# Substitutions in a nanobody against a Moraxella Arm DNA-binding domain-containing protein

The target was an Arm DNA-binding domain-containing protein from Moraxella.

Target sequence: MIEVKTDKQIIALKADQKEYHAKVHGKPRLSIRVRATKKGETKEWVYRYTKNGHTHKEFLGNYPTVSMAMAFDKWQELNELISKDIDPKTHYAKQAKEKERQKKINSALSVWRGQKHSRGAKKTR

Starting nanobody, numbered sequentially rather than by an antibody scheme: DVQLQESGGGLVQAGGSLRLSCAASGSISSFLQVGWWRQAPGKEREFVARILSGGSPYLADSVKGRFTISIDSAENTLALQMNRLKPEDTAVYYCFAADDGEYWGQGTQVTVSS

Folding the sequences together gives this model.
């Protein structure tokens, strides 16, 4: 597997009919996926890890929208989760479910407060 | 500064063969990616074949089984062996290399007559 160190190297890579990956120098588990698309090409950050004998992938966004610096920050966060034996997929799924549950609670509270205060409304945040 | 120079193009009848060669001013095996693209008149440049450093060759579906890409480390060249050529293979063929920049040769014309 080829290895990239710099933005110039990432920019120089060309997509073709078969996707390929380049590993990132000094950043274990981090790679960039080079792939042809209908609009041109994409270069997507990928974090790979093994949990219970199975390989998993987290997609961190497209280069250059997600810069090397941003990808390295995400990489470090993922490394911390792995080091604590926390499954990133489960971790982010729990965060997403909690955010959605809180949205439903806040929406329901807003409706309830609106109904209760239809006689004299009090605004909440 | 990397310089790439193609050779081996020409006119050939359908069913014939040609071998393209690309000489590089630097070590051809040290690039992240080397390959061949081609451009027919009025069309966009299209992928033909590539080798990633330390990897196996990969060829476009349209040329798989007919073309072979290889590196000759002793001669420091990238080669494209083209067999069973078709009129649709008529194009300018460009050598490509990538490392700390993308580098292209000037191109070599391949013309396949029916």
């Amino acid at each position: 597997m080829i290895e990239v160190k710099t933005d110039k190297q990432i920019i120089a890579l060309k997509a073709d009919q078969k996707e390929y990956h380049a590993k990132v120098h000094g950043k274990p588990r981090l790679s960039i996926r080079v792939r042809a698309t209908k609009k041109g090409e994409t270069k997507e950050w990928v974090y790979r890890y093994t949990k219970n004998g199975h390989t998993h992938k987290e997609f961190l966004g497209n280069y250059p929208t997600v810069s090397m610096a941003m990808a390295f920050d995400k990489w470090q966060e993922l490394n911390e989760l792995i080091s604590k034996d926390i499954d990133p997929k489960t971790h982010y799924a729990k965060q997403a479910k909690e955010k959605e549950r809180q949205k439903k609670i806040n929406s329901a509270l807003s409706v309830w407060r609106g109904q209760k205060h239809s006689r004299g409304a009090k605004k909440t945040r | 500064d990397v310089q790439l120079q193609e050779s081996g193009g020409g006119l050939v009848q359908a069913g014939g063969s040609l071998r393209l060669s690309c000489a590089a001013s630097g070590s051809i095996s040290s690039f992240l990616q080397v390959g061949w693209w081609r451009q027919a008149p009025g069309k966009e440049r299209e992928f033909v074949a590539r080798i990633l450093s330390g990897g196996s060759p990969y060829l476009a579906d349209s040329v798989k089984g007919r073309f072979t890409i290889s590196i000759d480390s002793a001669e420091n060249t990238l080669a494209l062996q083209m067999n069973r050529l078709k009129p649709e293979d008529t194009a300018v063929y460009y050598c490509f290399a990538a490392d700390d920049g993308e580098y292209w040769g000037q191109g070599t014309q391949v013309t396949v007559s029916s």

All structures and outcomes here were predicted rather than measured, and real binding may differ.

## 1. Ala98 to Gly

Changing Ala98 to Gly in the nanobody's CDR3 gave a large predicted loss. The alanine methyl had rested against target Ala12, and without it no reliable binding arrangement emerged. Glycine removes that contact and loosens the backbone, and either could have mattered.

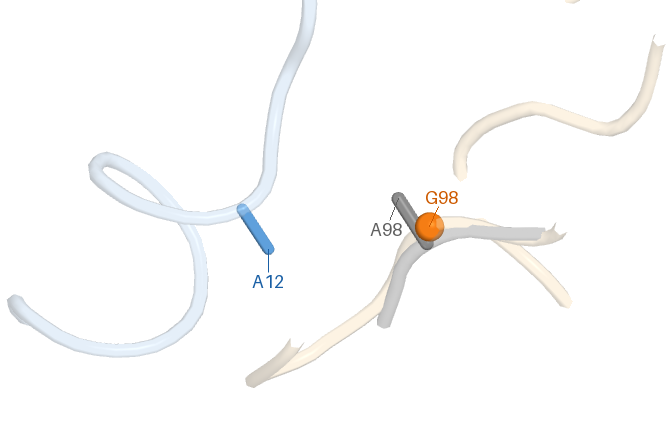
Ala98 to Gly, overlaid on the earlier pose near target Ala12, with the old side chain gray, the new residue orange and the target blue. These views use one predicted model apiece and draw its polar contacts as dashes; the text goes by what most predictions agree on, which may be fewer bonds.

## 2. Ser53 to Thr

Ser53 to Thr, in CDR2, was predicted to weaken binding greatly. Serine had only grazed target Ile2, yet the variant could not be placed with confidence. So faint a contact did not explain the size of the loss.

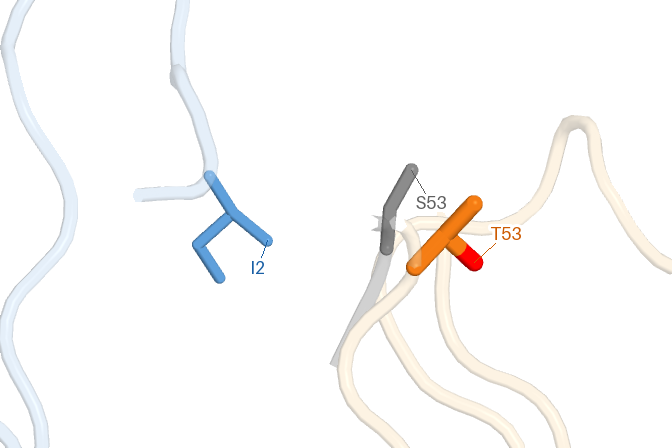
Ser53 to Thr, overlaid on the earlier pose beside target Ile2.

## 3. Asp99 to Thr

In CDR3, Asp99 to Thr was predicted to strengthen binding and was carried forward. Aspartate had brushed target Lys8, Gln9 and Ala12, while threonine brushed only Gln9 and Ala12. Elsewhere, binder Gln33 gained packing against target Lys14, so the benefit may have come indirectly, from a small shift in how the nanobody sat.

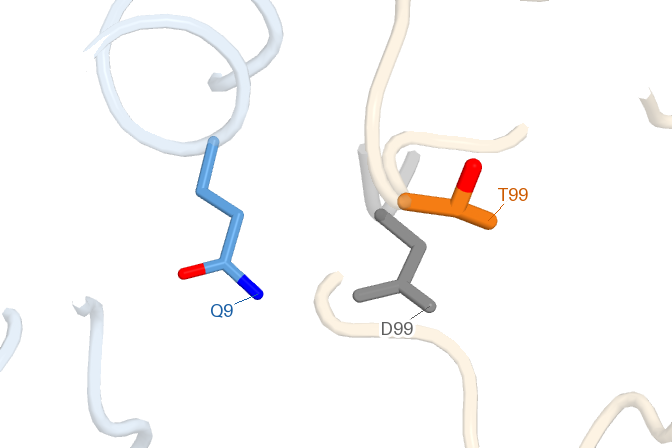
Asp99 to Thr, with target Gln9.

## 4. Arg50 to Asp

A large predicted loss followed from Arg50 to Asp in CDR2. Arginine had lain against target Asp16 and formed a salt bridge with it, whereas the variant had no dependable pose. Reversing the charge probably turned attraction into repulsion.

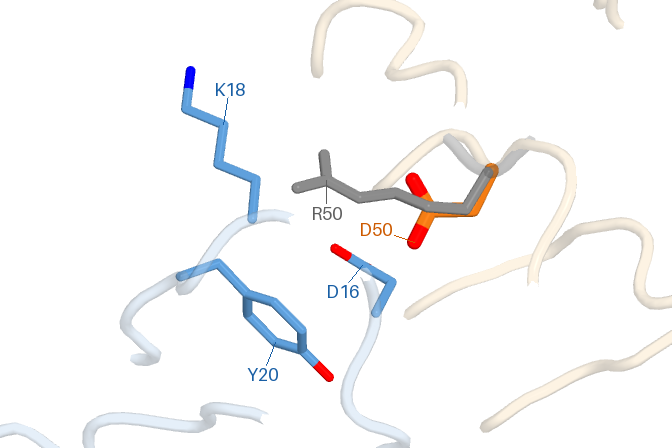
Arg50 to Asp on the earlier pose, with target Asp16, Lys18 and Tyr20.

## 5. Arg50 to Glu

Arg50 to Glu was predicted to weaken binding severely. The arginine's pairing with target Asp16 was gone, and the complex was again uncertain. Glutamate reaches farther than aspartate but is equally negative, which suggested that extra length could not offset the charge.

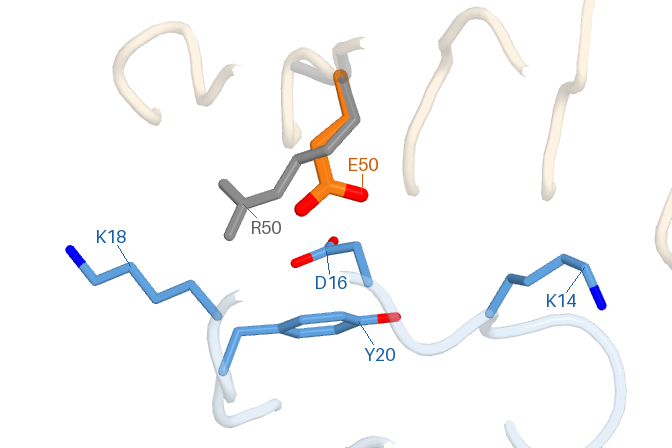
Arg50 to Glu on the earlier pose, with target Lys14, Asp16, Lys18 and Tyr20.

## 6. Gln33 to Ile

The CDR1 substitution Gln33 to Ile produced a large predicted loss. Glutamine had packed against target Lys14 and hydrogen-bonded to both its backbone and target Tyr20. Isoleucine's branched hydrocarbon side chain can make neither bond, a likely reason why no convincing pose remained.

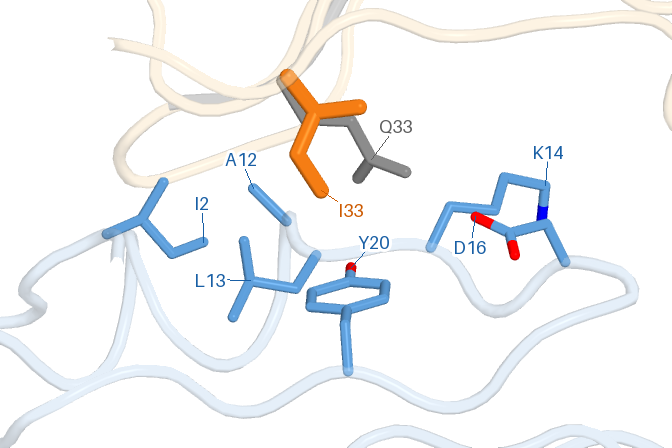
Gln33 to Ile on the earlier pose, among target residues including Lys14 and Tyr20.

## 7. Ala98 to Pro

With Ala98 to Pro in CDR3, binding was predicted to weaken sharply. In the best design so far, alanine sat against target Ala12 and Leu13, but the proline variant had no clear placement. Proline restricts the backbone and removes its amide hydrogen, which may have distorted the start of the loop.

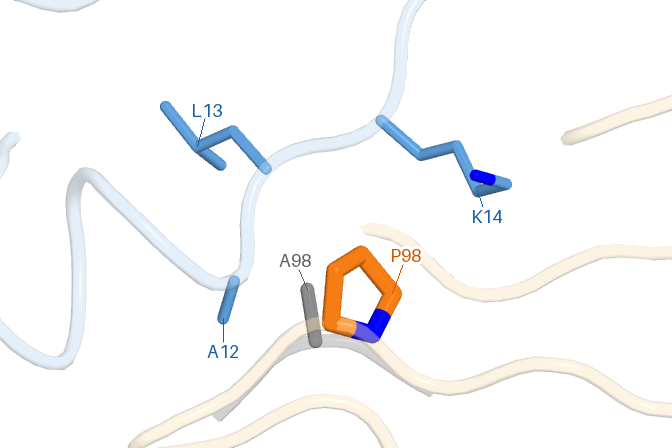
Ala98 to Pro on the earlier pose, beside target Ala12, Leu13 and Lys14.

## 8. Phe96 to Met

Phe96 to Met, at the base of CDR3, was a predicted loss. Methionine kept the contact with target Lys14, but the binder's framework Trp104 lost its own contact with that lysine. Aromatic rings suit lysine's long hydrocarbon stem, and a flexible methionine may have supported the arrangement less well.

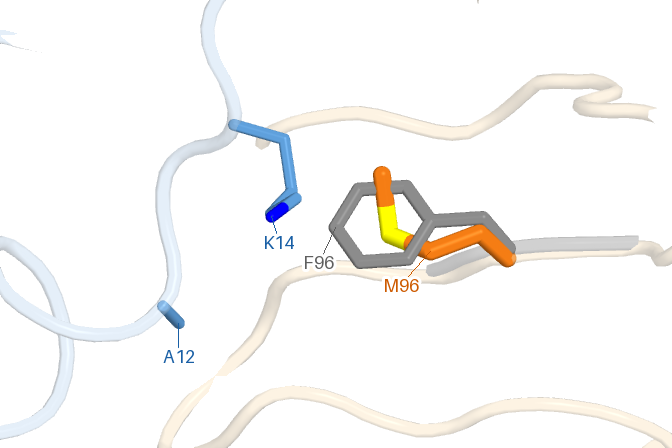
Phe96 to Met, with target Ala12 and Lys14.

## 9. Tyr58 to Leu

Predicted binding was essentially unchanged by Tyr58 to Leu in CDR2, and the substitution was not kept. Tyrosine had lain against target Gln17 and Lys18. Leucine retained only Lys18, while the binder's framework Asp61 gained a hydrogen bond to target Gln17, possibly making up the difference.

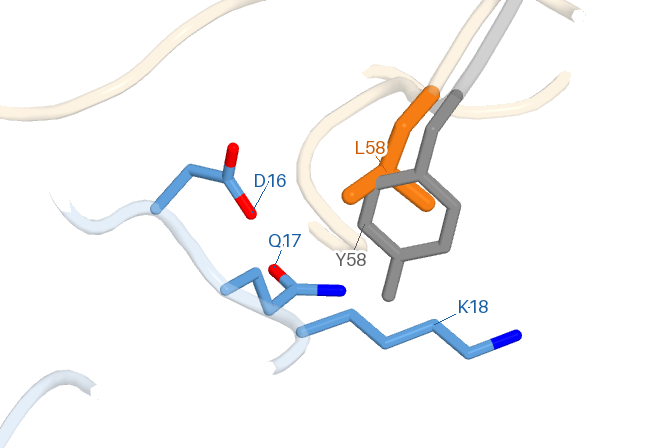
Tyr58 to Leu, with target Asp16, Gln17 and Lys18.

## 10. Phe96 to Glu

Changing Phe96 to Glu in CDR3 was predicted to weaken binding greatly. The ring had packed against target Lys14, and although an acid might seem a natural partner for lysine, no trustworthy complex resulted. Any charge attraction apparently failed to replace the aromatic surface.

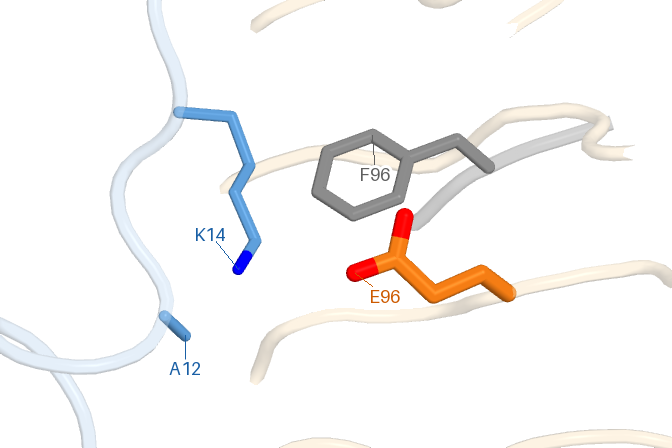
Phe96 to Glu, with target Ala12 and Lys14.

## 11. Tyr58 to Asp

Tyr58 to Asp in CDR2 brought a large predicted loss. Tyrosine's contacts with target Gln17 and Lys18 gave way to an uncertain pose. Since leucine had been tolerated, this position seemed to need some nonpolar bulk, which a short, charged aspartate lacks.

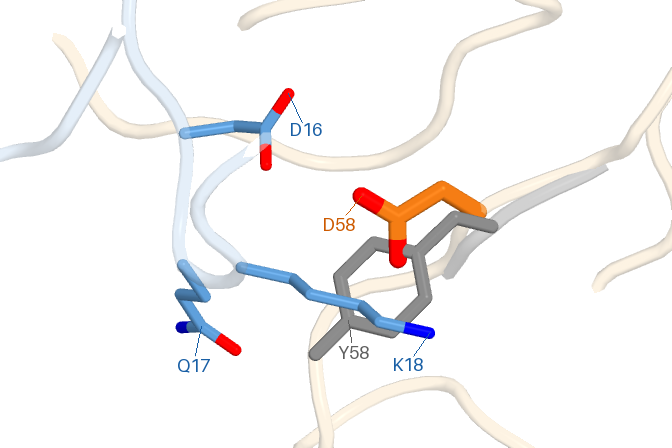
Tyr58 to Asp on the earlier pose, with target Asp16, Gln17 and Lys18.

## 12. Gly55 to Glu

Gly55 to Glu in CDR2 gave a predicted gain and joined Thr99 in the best design so far. Glycine had made no consistent target contact, whereas glutamate hydrogen-bonded to the backbone of target Met1. Its reach plausibly added an anchor at the edge of the site while leaving the other contacts intact.

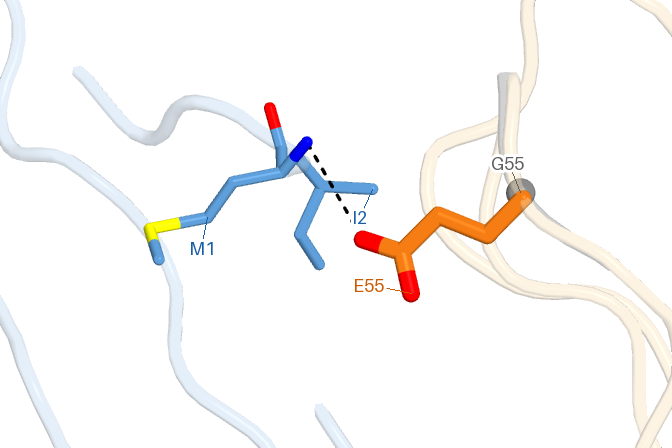
Gly55 to Glu, with target Met1 and Ile2.

## 13. Phe96 to Asp

Against the best design so far, Phe96 to Asp in CDR3 was predicted to weaken binding. Aspartate still touched target Lys14 and added a salt bridge to it. Binder Glu102 also gained packing and a salt bridge with that lysine, and binder Arg50 gained a hydrogen bond to the backbone of target Lys18.

However, binder Gln33 lost its packing on Lys14. Burying charges means stripping away their water, so the new pairs may have been worth less than the nonpolar enclosure phenylalanine had provided.

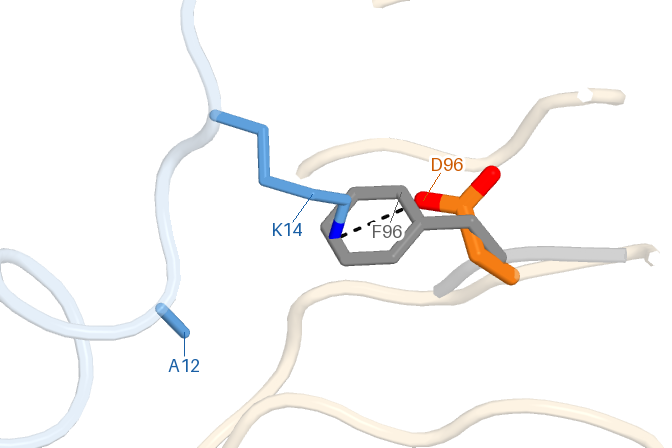
Phe96 to Asp, with target Ala12 and Lys14.

## 14. Ala98 to Tyr

The predicted loss from Ala98 to Tyr in CDR3 was large. Alanine had fitted against target Ala12 and Leu13, and with tyrosine the nanobody found no settled position. There was probably too little room for a phenol ring at the end of the target helix.

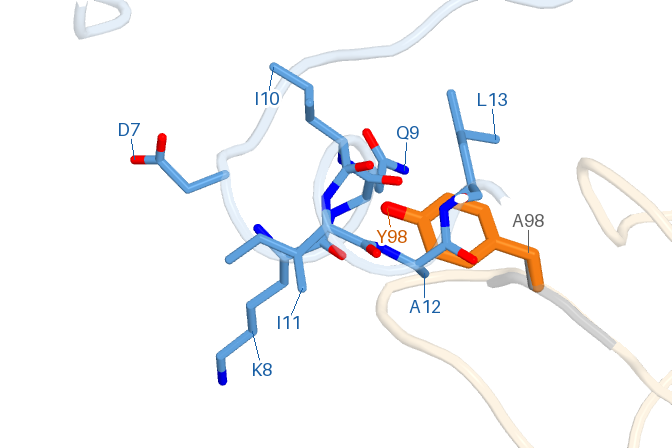
Ala98 to Tyr on the earlier pose, with target Asp7 through Leu13.

## 15. Leu32 to Asn

In CDR1, Leu32 to Asn was predicted to weaken binding. Leucine had packed against target Gln9 and Leu13. Asparagine instead contacted target Ile2 and hydrogen-bonded to the backbone of Glu3, an exchange that apparently did not repay the lost hydrophobic packing.

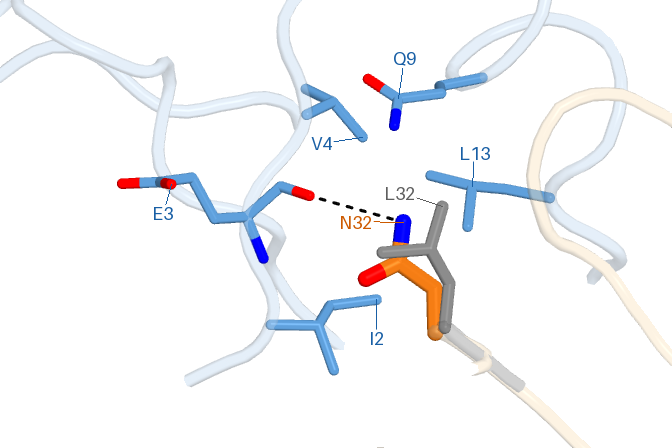
Leu32 to Asn, with target Ile2, Glu3, Val4, Gln9 and Leu13.

## 16. Asp100 to Tyr

Asp100 to Tyr in CDR3 resulted in a predicted loss. Both side chains only skimmed target Lys8 and Gln9, so the contacts offered no clear explanation. Losing a negative charge near Lys8 was one possibility.

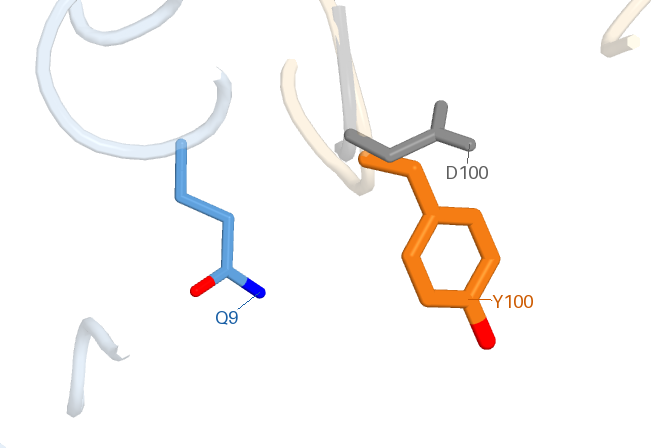
Asp100 to Tyr, with target Gln9.

## 17. Ala98 to Phe

Ala98 to Phe in CDR3 was predicted to weaken binding drastically. Alanine's fit against target Ala12 and Leu13 was replaced by a poorly defined complex. Together with glycine, proline and tyrosine, this pointed to a need for a small side chain on an ordinary backbone.

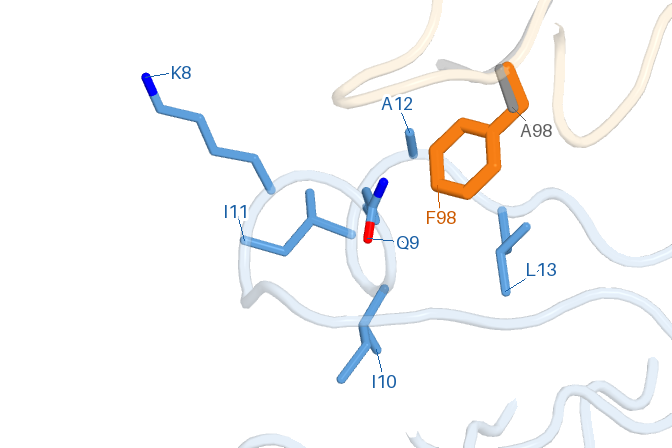
Ala98 to Phe on the earlier pose, with target Lys8 through Leu13.

## The final design and what the target favored

The best design overall combined Asp99 to Thr with Gly55 to Glu, giving a large predicted gain over the start and a confidently modelled interface.

Final sequence: DVQLQESGGGLVQAGGSLRLSCAASGSISSFLQVGWWRQAPGKEREFVARILSGESPYLADSVKGRFTISIDSAENTLALQMNRLKPEDTAVYYCFAATDGEYWGQGTQVTVSS

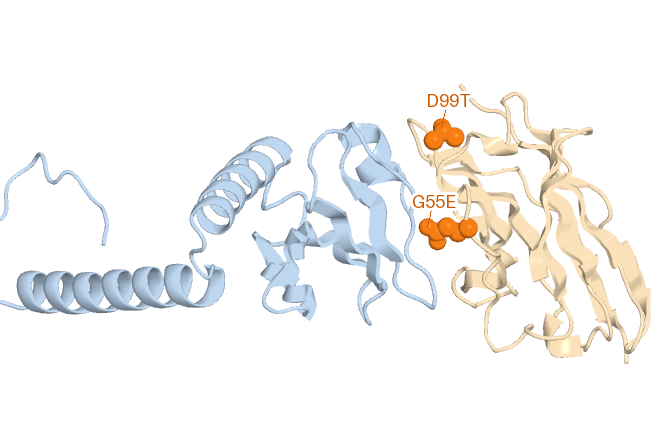
The whole final complex, with the target pale blue, the binder pale orange and the substituted Glu55 and Thr99 side chains as orange spheres.

The predictions favored a binder that surrounded target Lys14 with aromatic side chains (Trp37, Phe96 and Trp104), hydrogen-bonded to its backbone and to target Tyr20 through Gln33, and met target Asp16 with a positive Arg50. Around that core, they favored hydrophobic Leu32, small Ala98, and tyrosine or leucine at binder position 58. Binder Phe47, Leu52, Asp61 and Glu102 also made contacts but were never varied.

Both predicted gains came at the margins, from threonine at 99 and a glutamate at 55 that reached target Met1. The predictions argued against acids at binder positions 50, 58 and 96, against glycine, proline or aromatics at 98, and against isoleucine at 33, asparagine at 32 or methionine at 96. They also favored keeping Ser53 and Asp100, so a light contact did not mean a position was free to change.